A proline in a surface loop is the most distinctive residue of this site on a nitroreductase domain-containing protein from Nitrososphaerota. The binder is a helical minibinder of 70 residues. All complexes here are predicted, and effects on binding are computed from those models, not measured.

Target sequence: MDVIDALKRRHMCRHFDPTPVEREKLKRLIYAATRAPSGGNQLVREIILVDEPQSVELLRSVVPSFLANSPAAFVICTDLERAAETMGRQGRDILSLLDAGAAAENIALEAVELGLGVSFVRSSTESAVREALGIPSRYRVDIIVGIGYMAKERPPPLKGQKPIIHHNRFGETWIG

Starting binder: DKEEKEEMKKLYRKEMKELFKKNSPKARKELQKLIQKIIEILPSAEEFREFIKEVLKAKKDAESDDSDKQ

Predicted starting complex, target first:
């Protein structure tokens, strides 16, 4: 599958088949996440794989914005102590979030190739996730990525939105 | 106070079950606020997880009864 085909087909899925995701596919998704940028060549991103049915149910129950019924989820965290030590405050607070977002999108694109759906959850209930999964206070919970087989057929590739593009300076028109 | 804590747990458990049943956008926003309150009254992650497991078990048992009445 070409990268452009994956981009055209990627979408947020809400309804998932309960079939467990195979270990080999989970390994490929984890690899995709690890290929995202990491500031200062220091890996401060950690990933929790949640794929036990009772554990997924508990996580979903304390994250009301987790609307999808995926059988598995990745929880992407940043080690804030290590990020501050290796990247400074801006690296800890801003750059690591950008990197976590890139990791989540890499998972989403690889999932398309693997015939899987994803659902991004950007929860404001970080403390609930931390308590549910036993995450130490030094870690920030960045994003939850629900993952699984889609219960419905993958929709046709979406038509792109027209972007607002400025050329060289803000307000200058670009016709691409 | 221990007695006050137990009364609040009982109240929050009841509220949480009702919000799960409604499952509307408004109910989910209220559930988010309720979860914060629950965390504030429980001293440990272990107690929080057990509290949530109890609510989920009660929800599952109630769903079984309703399915028999259809």
């Amino acid at each position: 599958m070409d990268v452009i085909d994956a981009l055209k087909r990627r979408h947020m899925c809400r309804h998932f088949d309960p079939t467990p995701v195979e270990r080999e596919k989970l390994k490929r998704l984890i690899y995709a996440a690890t290929r995202a940028p990491s500031g200062g060549n220091q890996l401060v991103r950690e990933i929790i794989l949640v794929d036990e049915p009772q554990s997924v149910e508990l996580l979903r129950s304390v994250v009301p914005s987790f609307l999808a019924n995926s059988p598995a989820a990745f929880v992407i965290c940043t080690d804030l102590e290590r990020a501050a030590e290796t990247m400074g405050r801006q690296g800890r607070d801003i750059l690591s979030l950008l990197d976590a977002g890139a990791a989540a999108e890499n998972i989403a694109l690889e999932a398309v190739e693997l015939g899987l759906g994803v659902s991004f959850v950007r929860s404001s209930t970080e403390s609930a996730v931390r308590e549910a999964l036993g995450i130490p206070s030094r870690y920030r919970v960045d994003i939850i990525v629900g993952i699984g087989y889609m219960a419905k057929e993958r929709p046709p590739p979406l038509k792109g939105q027209k972007p607002i593009i400025h050329h060289n300076r803000f307000g200058e028109t670009w016709i691409g | 106070d221990k007695e006050e804590k137990e009364e609040m747990k009982k109240l929050y458990r009841k509220e949480m079950k009702e919000l799960f049943k409604k499952n509307s956008p408004k109910a989910r926003k209220e559930l988010q606020k309720l979860i914060q309150k629950i965390i504030e009254i429980l001293p440990s992650a272990e107690e929080f997880r057990e509290f949530i497991k109890e609510v989920l078990k009660a929800k599952k048992d109630a769903e079984s009864d309703d399915s028999d009445k259809q």

Each candidate is made from the best design so far, the parent sequence, and compared with it. The starting binder has no reliable pose on the target.

## Candidate 1: I39E

I39E puts an acid in place of a hydrophobic residue in binder helix 2. The candidate is predicted to bind worse. Neither version docks convincingly, so contacts cannot explain why.

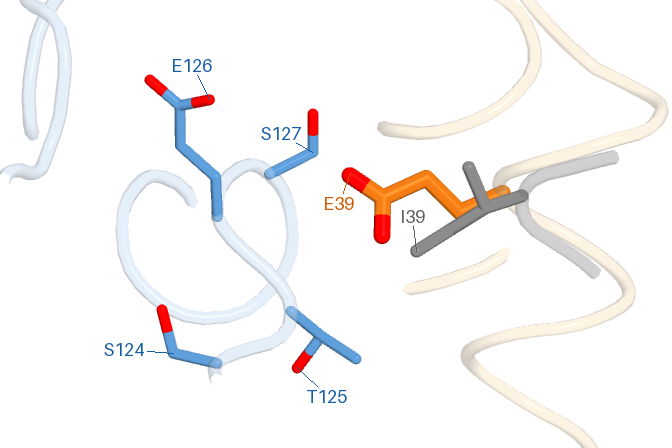
I39E near target S124, T125, E126 and S127, with the old binder laid onto the new pose, the old side chain gray, the new orange and target residues blue. Here and below, any dashes link polar atoms that lie close in one sampled model; the text goes by what most predictions agree on, which may be fewer bonds.

## Candidate 2: Q32K/R49N

Q32K/R49N adds a positive charge to helix 2 and removes one from helix 3. A weaker binder is expected, though its placement is uncertain and the two effects cannot be separated.

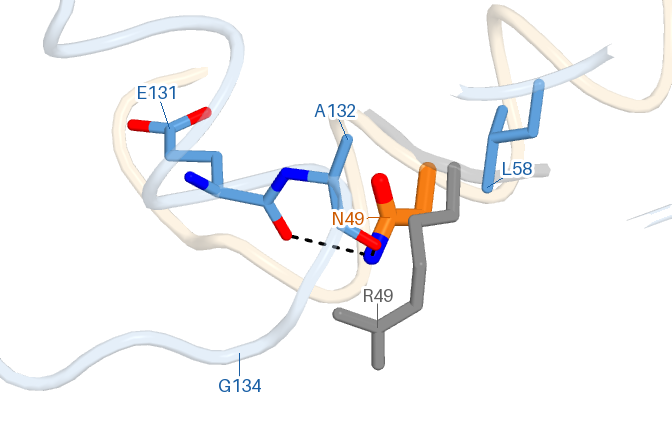
R49N beside target L58, E131, A132 and G134.

## Candidate 3: F48W

F48W enlarges an aromatic residue in helix 3 that has no established partners. Predicted binding worsens, again without a trustworthy pose to interpret.

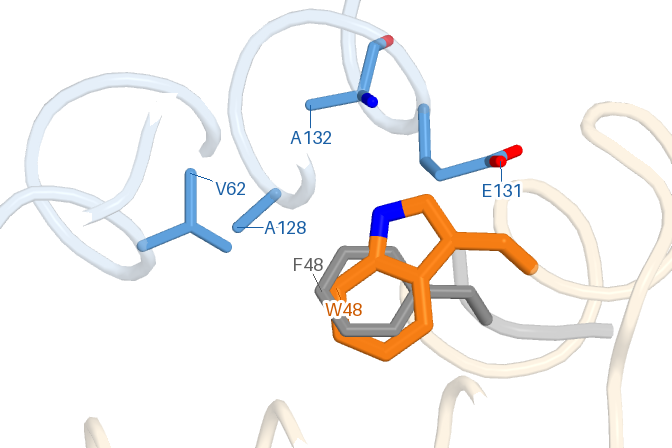
F48W with target V62, A128, E131 and A132.

## Candidate 4: F48Y

F48Y adds just a hydroxyl to the same ring. This too is predicted to bind worse. Phenylalanine stays, although the uncertain models offer no structural reason.

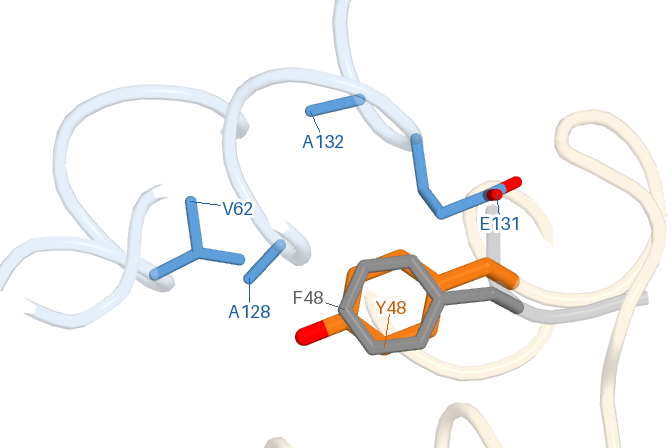
F48Y with target V62, A128, E131 and A132.

## Candidate 5: A45I

In helix 3, A45I trades a methyl group for a bulky, branched side chain. The result is expected to be a weaker binder, and its docking remains unresolved.

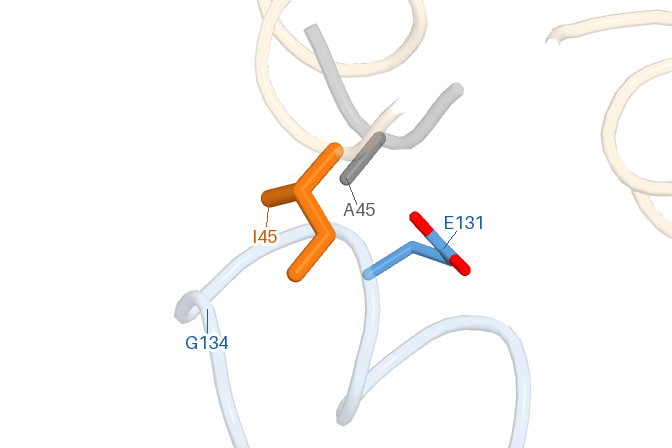
A45I near target E131 and G134.

## Candidate 6: M16R/I35W

M16R/I35W brings a charge into helix 1 and a large ring into helix 2. The pair is predicted to bind worse, with no dependable contacts to implicate either mutation.

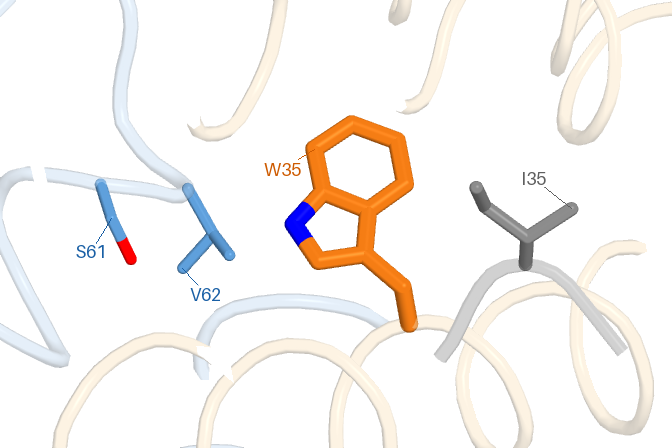
I35W near target S61 and V62, with the old binder laid onto the new pose.

## Candidate 7: R28E

R28E reverses a charge in helix 2. It is expected to give a weaker binder, still with no settled position on the target. The starting design remains the parent sequence.

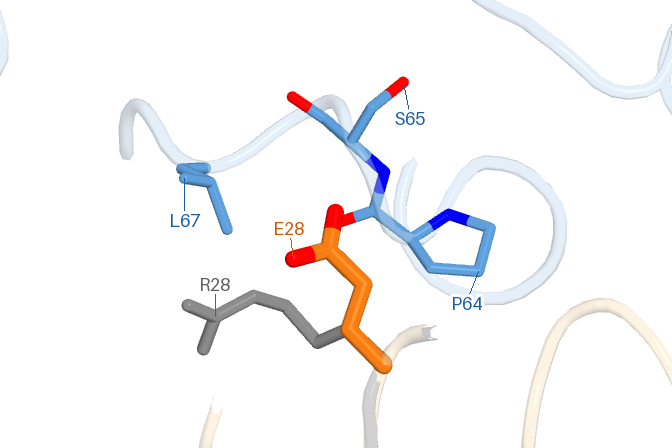
R28E beside target P64, S65 and L67.

## Candidate 8: Q32E/A45S

Q32E/A45S turns an amide into an acid in helix 2 and adds a hydroxyl in helix 3. Neither old residue has defined contacts. This candidate is predicted to bind far better and becomes the parent sequence.

There is now a credible pose. Binder E32 rests against target P64, while binder S45 lies against target E131, with hydrogen bonds involving the backbone of each. These contacts plausibly anchor both helices, but neither mutation can be credited alone.

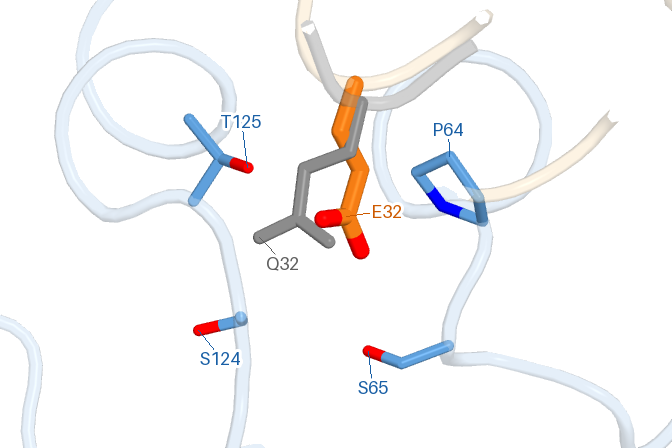
Q32E with target P64, S65, S124 and T125.

## Candidate 9: F20H/L56R

F20H/L56R makes two hydrophobic binder residues polar: F20 in helix 1, which touches target S61, and L56 in helix 3, which touches target E57 and S61. A far weaker binder is expected. The pose becomes unreliable, suggesting that this patch prefers nonpolar packing despite the nearby acid, though either mutation could be responsible.

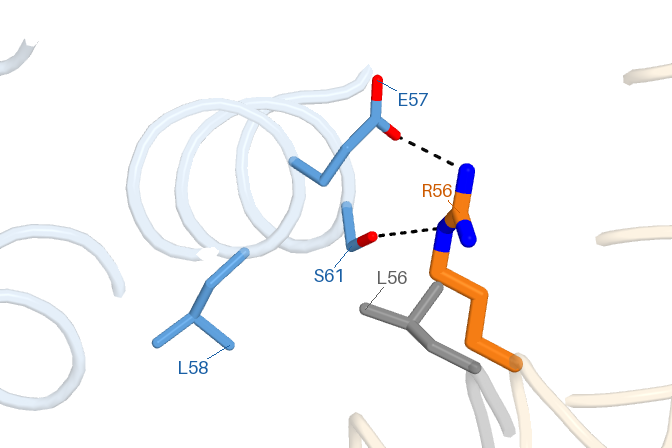
L56R near target E57, L58 and S61.

## Candidate 10: I35L/K60H

I35L/K60H alters an isoleucine in helix 2 that sits on target V62 and P64, and a lysine in helix 3 that forms a salt bridge with target E57. The candidate is predicted to bind better, and both mutations carry forward.

Binder L35 keeps those partners and reaches target A128, while binder H60 hydrogen-bonds to E57. Binder E32 and F48 pick up target T125 and A128 respectively, as binder Q36 and K53 lose target S127 and L58. Leucine's shape may seat the helices better, but its effect is not isolated.

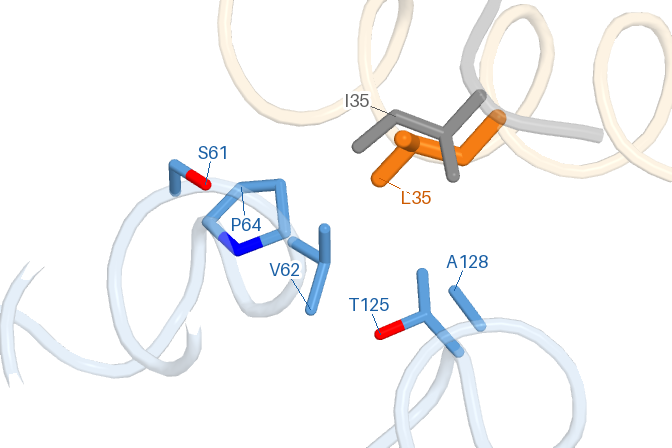
I35L among target S61, V62, P64, T125 and A128.

## Candidate 11: S44W/R49W

S44W/R49W introduces two tryptophans. Binder S44, in a loop, only grazes target E131, whereas R49 in helix 3 lies against target A132 and hydrogen-bonds to its backbone. Predicted binding is far worse, and the docking is no longer dependable. Excess bulk or loss of the arginine's hydrogen bond could be the cause.

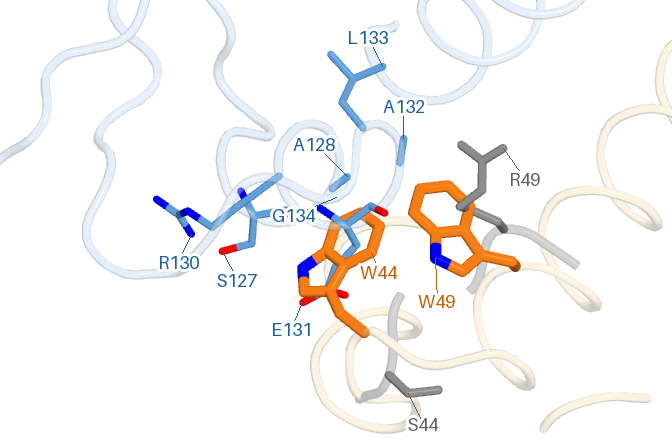
S44W/R49W near target E131, A132 and their neighbours, with the variant laid onto the earlier design's pose.

## Candidate 12: L56I

L56I moves the branch point of a helix 3 side chain that touches target E57, L58 and S61. It is predicted to bind about equally well and is not adopted. Isoleucine keeps the same partners, probably explaining the tolerance. Elsewhere, binder Q36 regains its hydrogen bond to target S127, and binder E32 loses target T125.

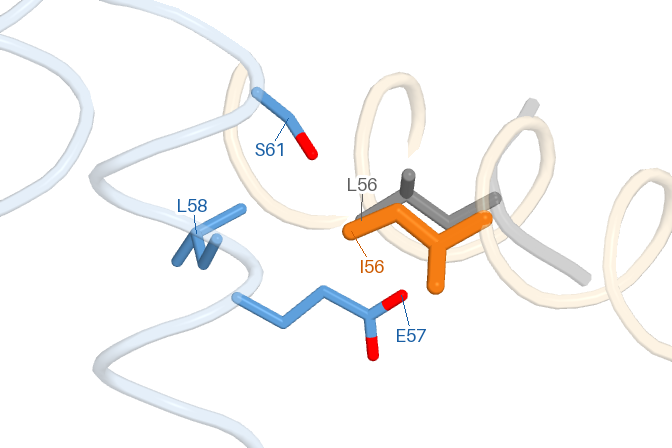
L56I against target E57, L58 and S61.

## Candidate 13: S45N

S45N replaces the helix 3 serine hydrogen-bonded to target E131. Expected binding is essentially unchanged, so serine stays. Asparagine loses the bond to the target's backbone but retains the packing and the bond from its own backbone, which may be sufficient here.

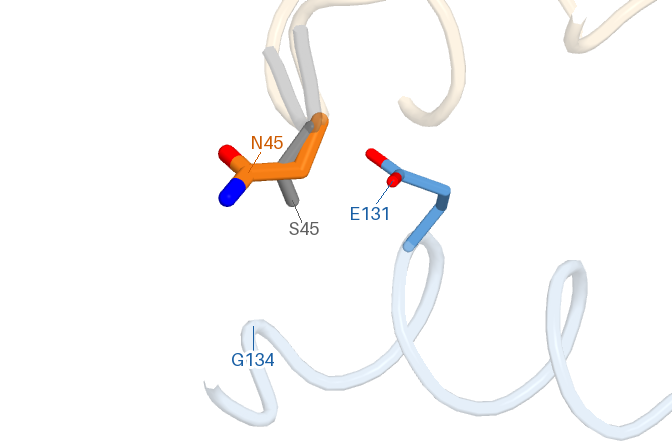
S45N beside target E131 and G134.

## Candidate 14: I39V

I39V trims one carbon from a helix 2 residue resting on target S127 and A128. This is expected to be a stronger binder and becomes the parent sequence. Valine keeps both partners and also meets target E131, so the smaller hydrophobic group probably lets the helices approach more closely.

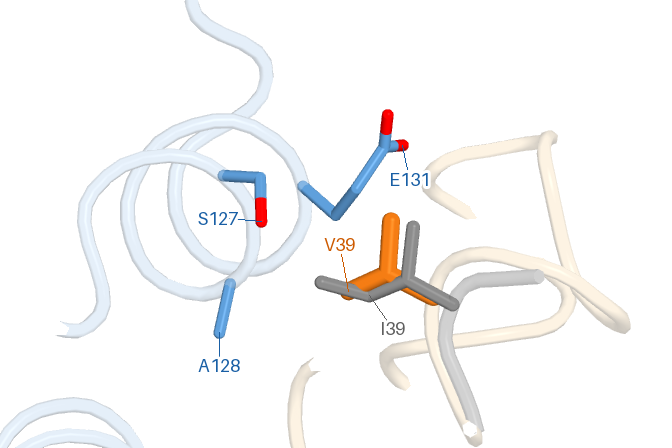
I39V against target S127, A128 and E131.

## Candidate 15: S45R/L56W

S45R/L56W enlarges two helix 3 residues, the serine bonded to target E131 and the leucine on target E57, L58 and S61. The candidate is predicted to bind far worse.

The arginine exchanges serine's hydrogen bonds for a salt bridge with E131 and bonds to the backbone of target G134 and I135, and binder E32 gains a backbone bond to target T125. However, the tryptophan touches only S61, and binder F20 and H60 lose target S61 and E57 respectively. The large ring may lever that side of the interface apart, although arginine could share the blame.

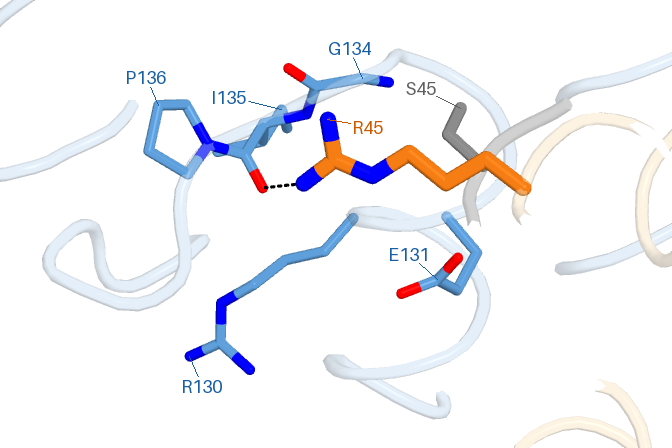
S45R with target R130, E131, G134, I135 and P136.

## Candidate 16: F20L

F20L replaces the helix 1 ring touching target S61 with a smaller aliphatic group. Better binding is predicted, and the mutation joins the parent sequence. Leucine still touches S61, now alongside binder M16, while target L58 meets binder K53 in place of binder R49 and I52. Less bulk, with hydrophobicity preserved, may let helix 1 settle closer.

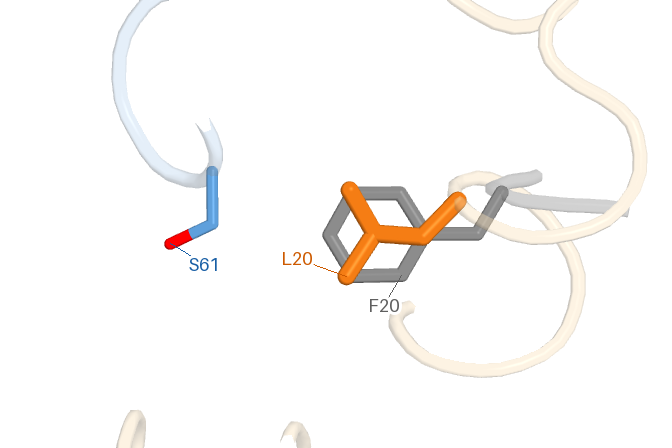
F20L beside target S61.

## Candidate 17: L35F

L35F puts a ring into helix 2 where leucine contacts target V62, P64 and T125. It is expected to be a far weaker binder. Phenylalanine adds target S61 and A128, and binder R49 and I52 return to target L58. Yet binder M16 and L20 both lose S61, and binder Q36 loses its bond to target S127. The ring seems to gain its contacts by displacing its neighbours.

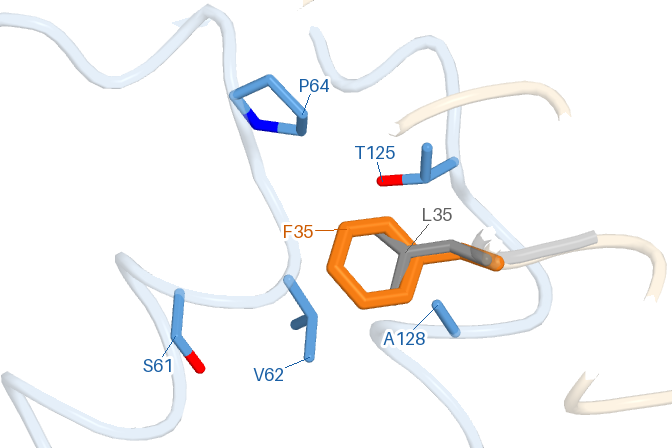
L35F among target S61, V62, P64, T125 and A128.

## Candidate 18: K53Y/L56I

K53Y/L56I changes a helix 3 lysine touching target L58 and the nearby leucine touching target E57 and L58. Predicted binding is about the same, and the parent sequence stands. Tyrosine keeps L58 and adds target Q54, isoleucine trades L58 for target S61, and binder R49 and I52 regain L58. The packing appears to be redistributed without net benefit.

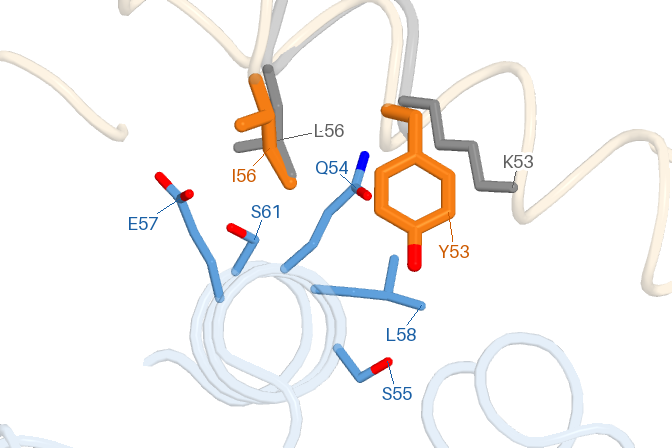
K53Y/L56I with target Q54, S55, E57, L58 and S61.

## What the target wants

The best design is candidate 16, carrying F20L/Q32E/I35L/I39V/A45S/K60H. It has a confidently modelled interface and is predicted to bind far better than the start.

Final binder: DKEEKEEMKKLYRKEMKELLKKNSPKARKELEKLLQKIVEILPSSEEFREFIKEVLKAKHDAESDDSDKQ

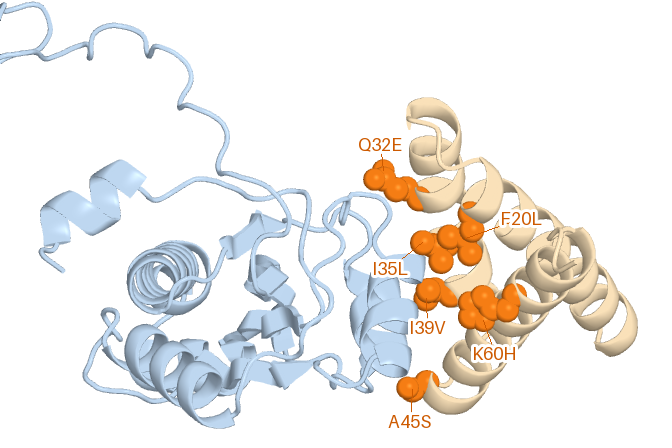
The whole final complex, with the target pale blue, the binder pale orange and side chains that differ from the start as orange spheres.

Binder helices 2 and 3 carry most of the interface. Binder R28, L31, E32 and L35 gather around target P64, and binder L35, F48 and I52 cover target V62. Hydrogen bonds link binder E32, Q36, S45, R49 and H60 to target S124, S127, E131, A132 and E57 respectively.

The predictions favor modest aliphatic side chains on the binder: leucine at 20 against target S61, valine at 39 against target S127 and A128, and leucine or isoleucine at 56. They also favor glutamate at 32 with a small polar residue at 45, and leucine at 35 with histidine at 60, though each of these gains comes as a pair.

Extra bulk is the main thing they disfavor, most clearly an aromatic ring at 35. Paired mutations also caution against polar replacements at 20 and 56, tryptophans at 44 and 49, and arginine at 45 with tryptophan at 56. Less certain models support keeping binder R28 and F48 and avoiding an acid at 39. Overall, the predictions favor side chains compact enough to let all three binder helices reach the target together.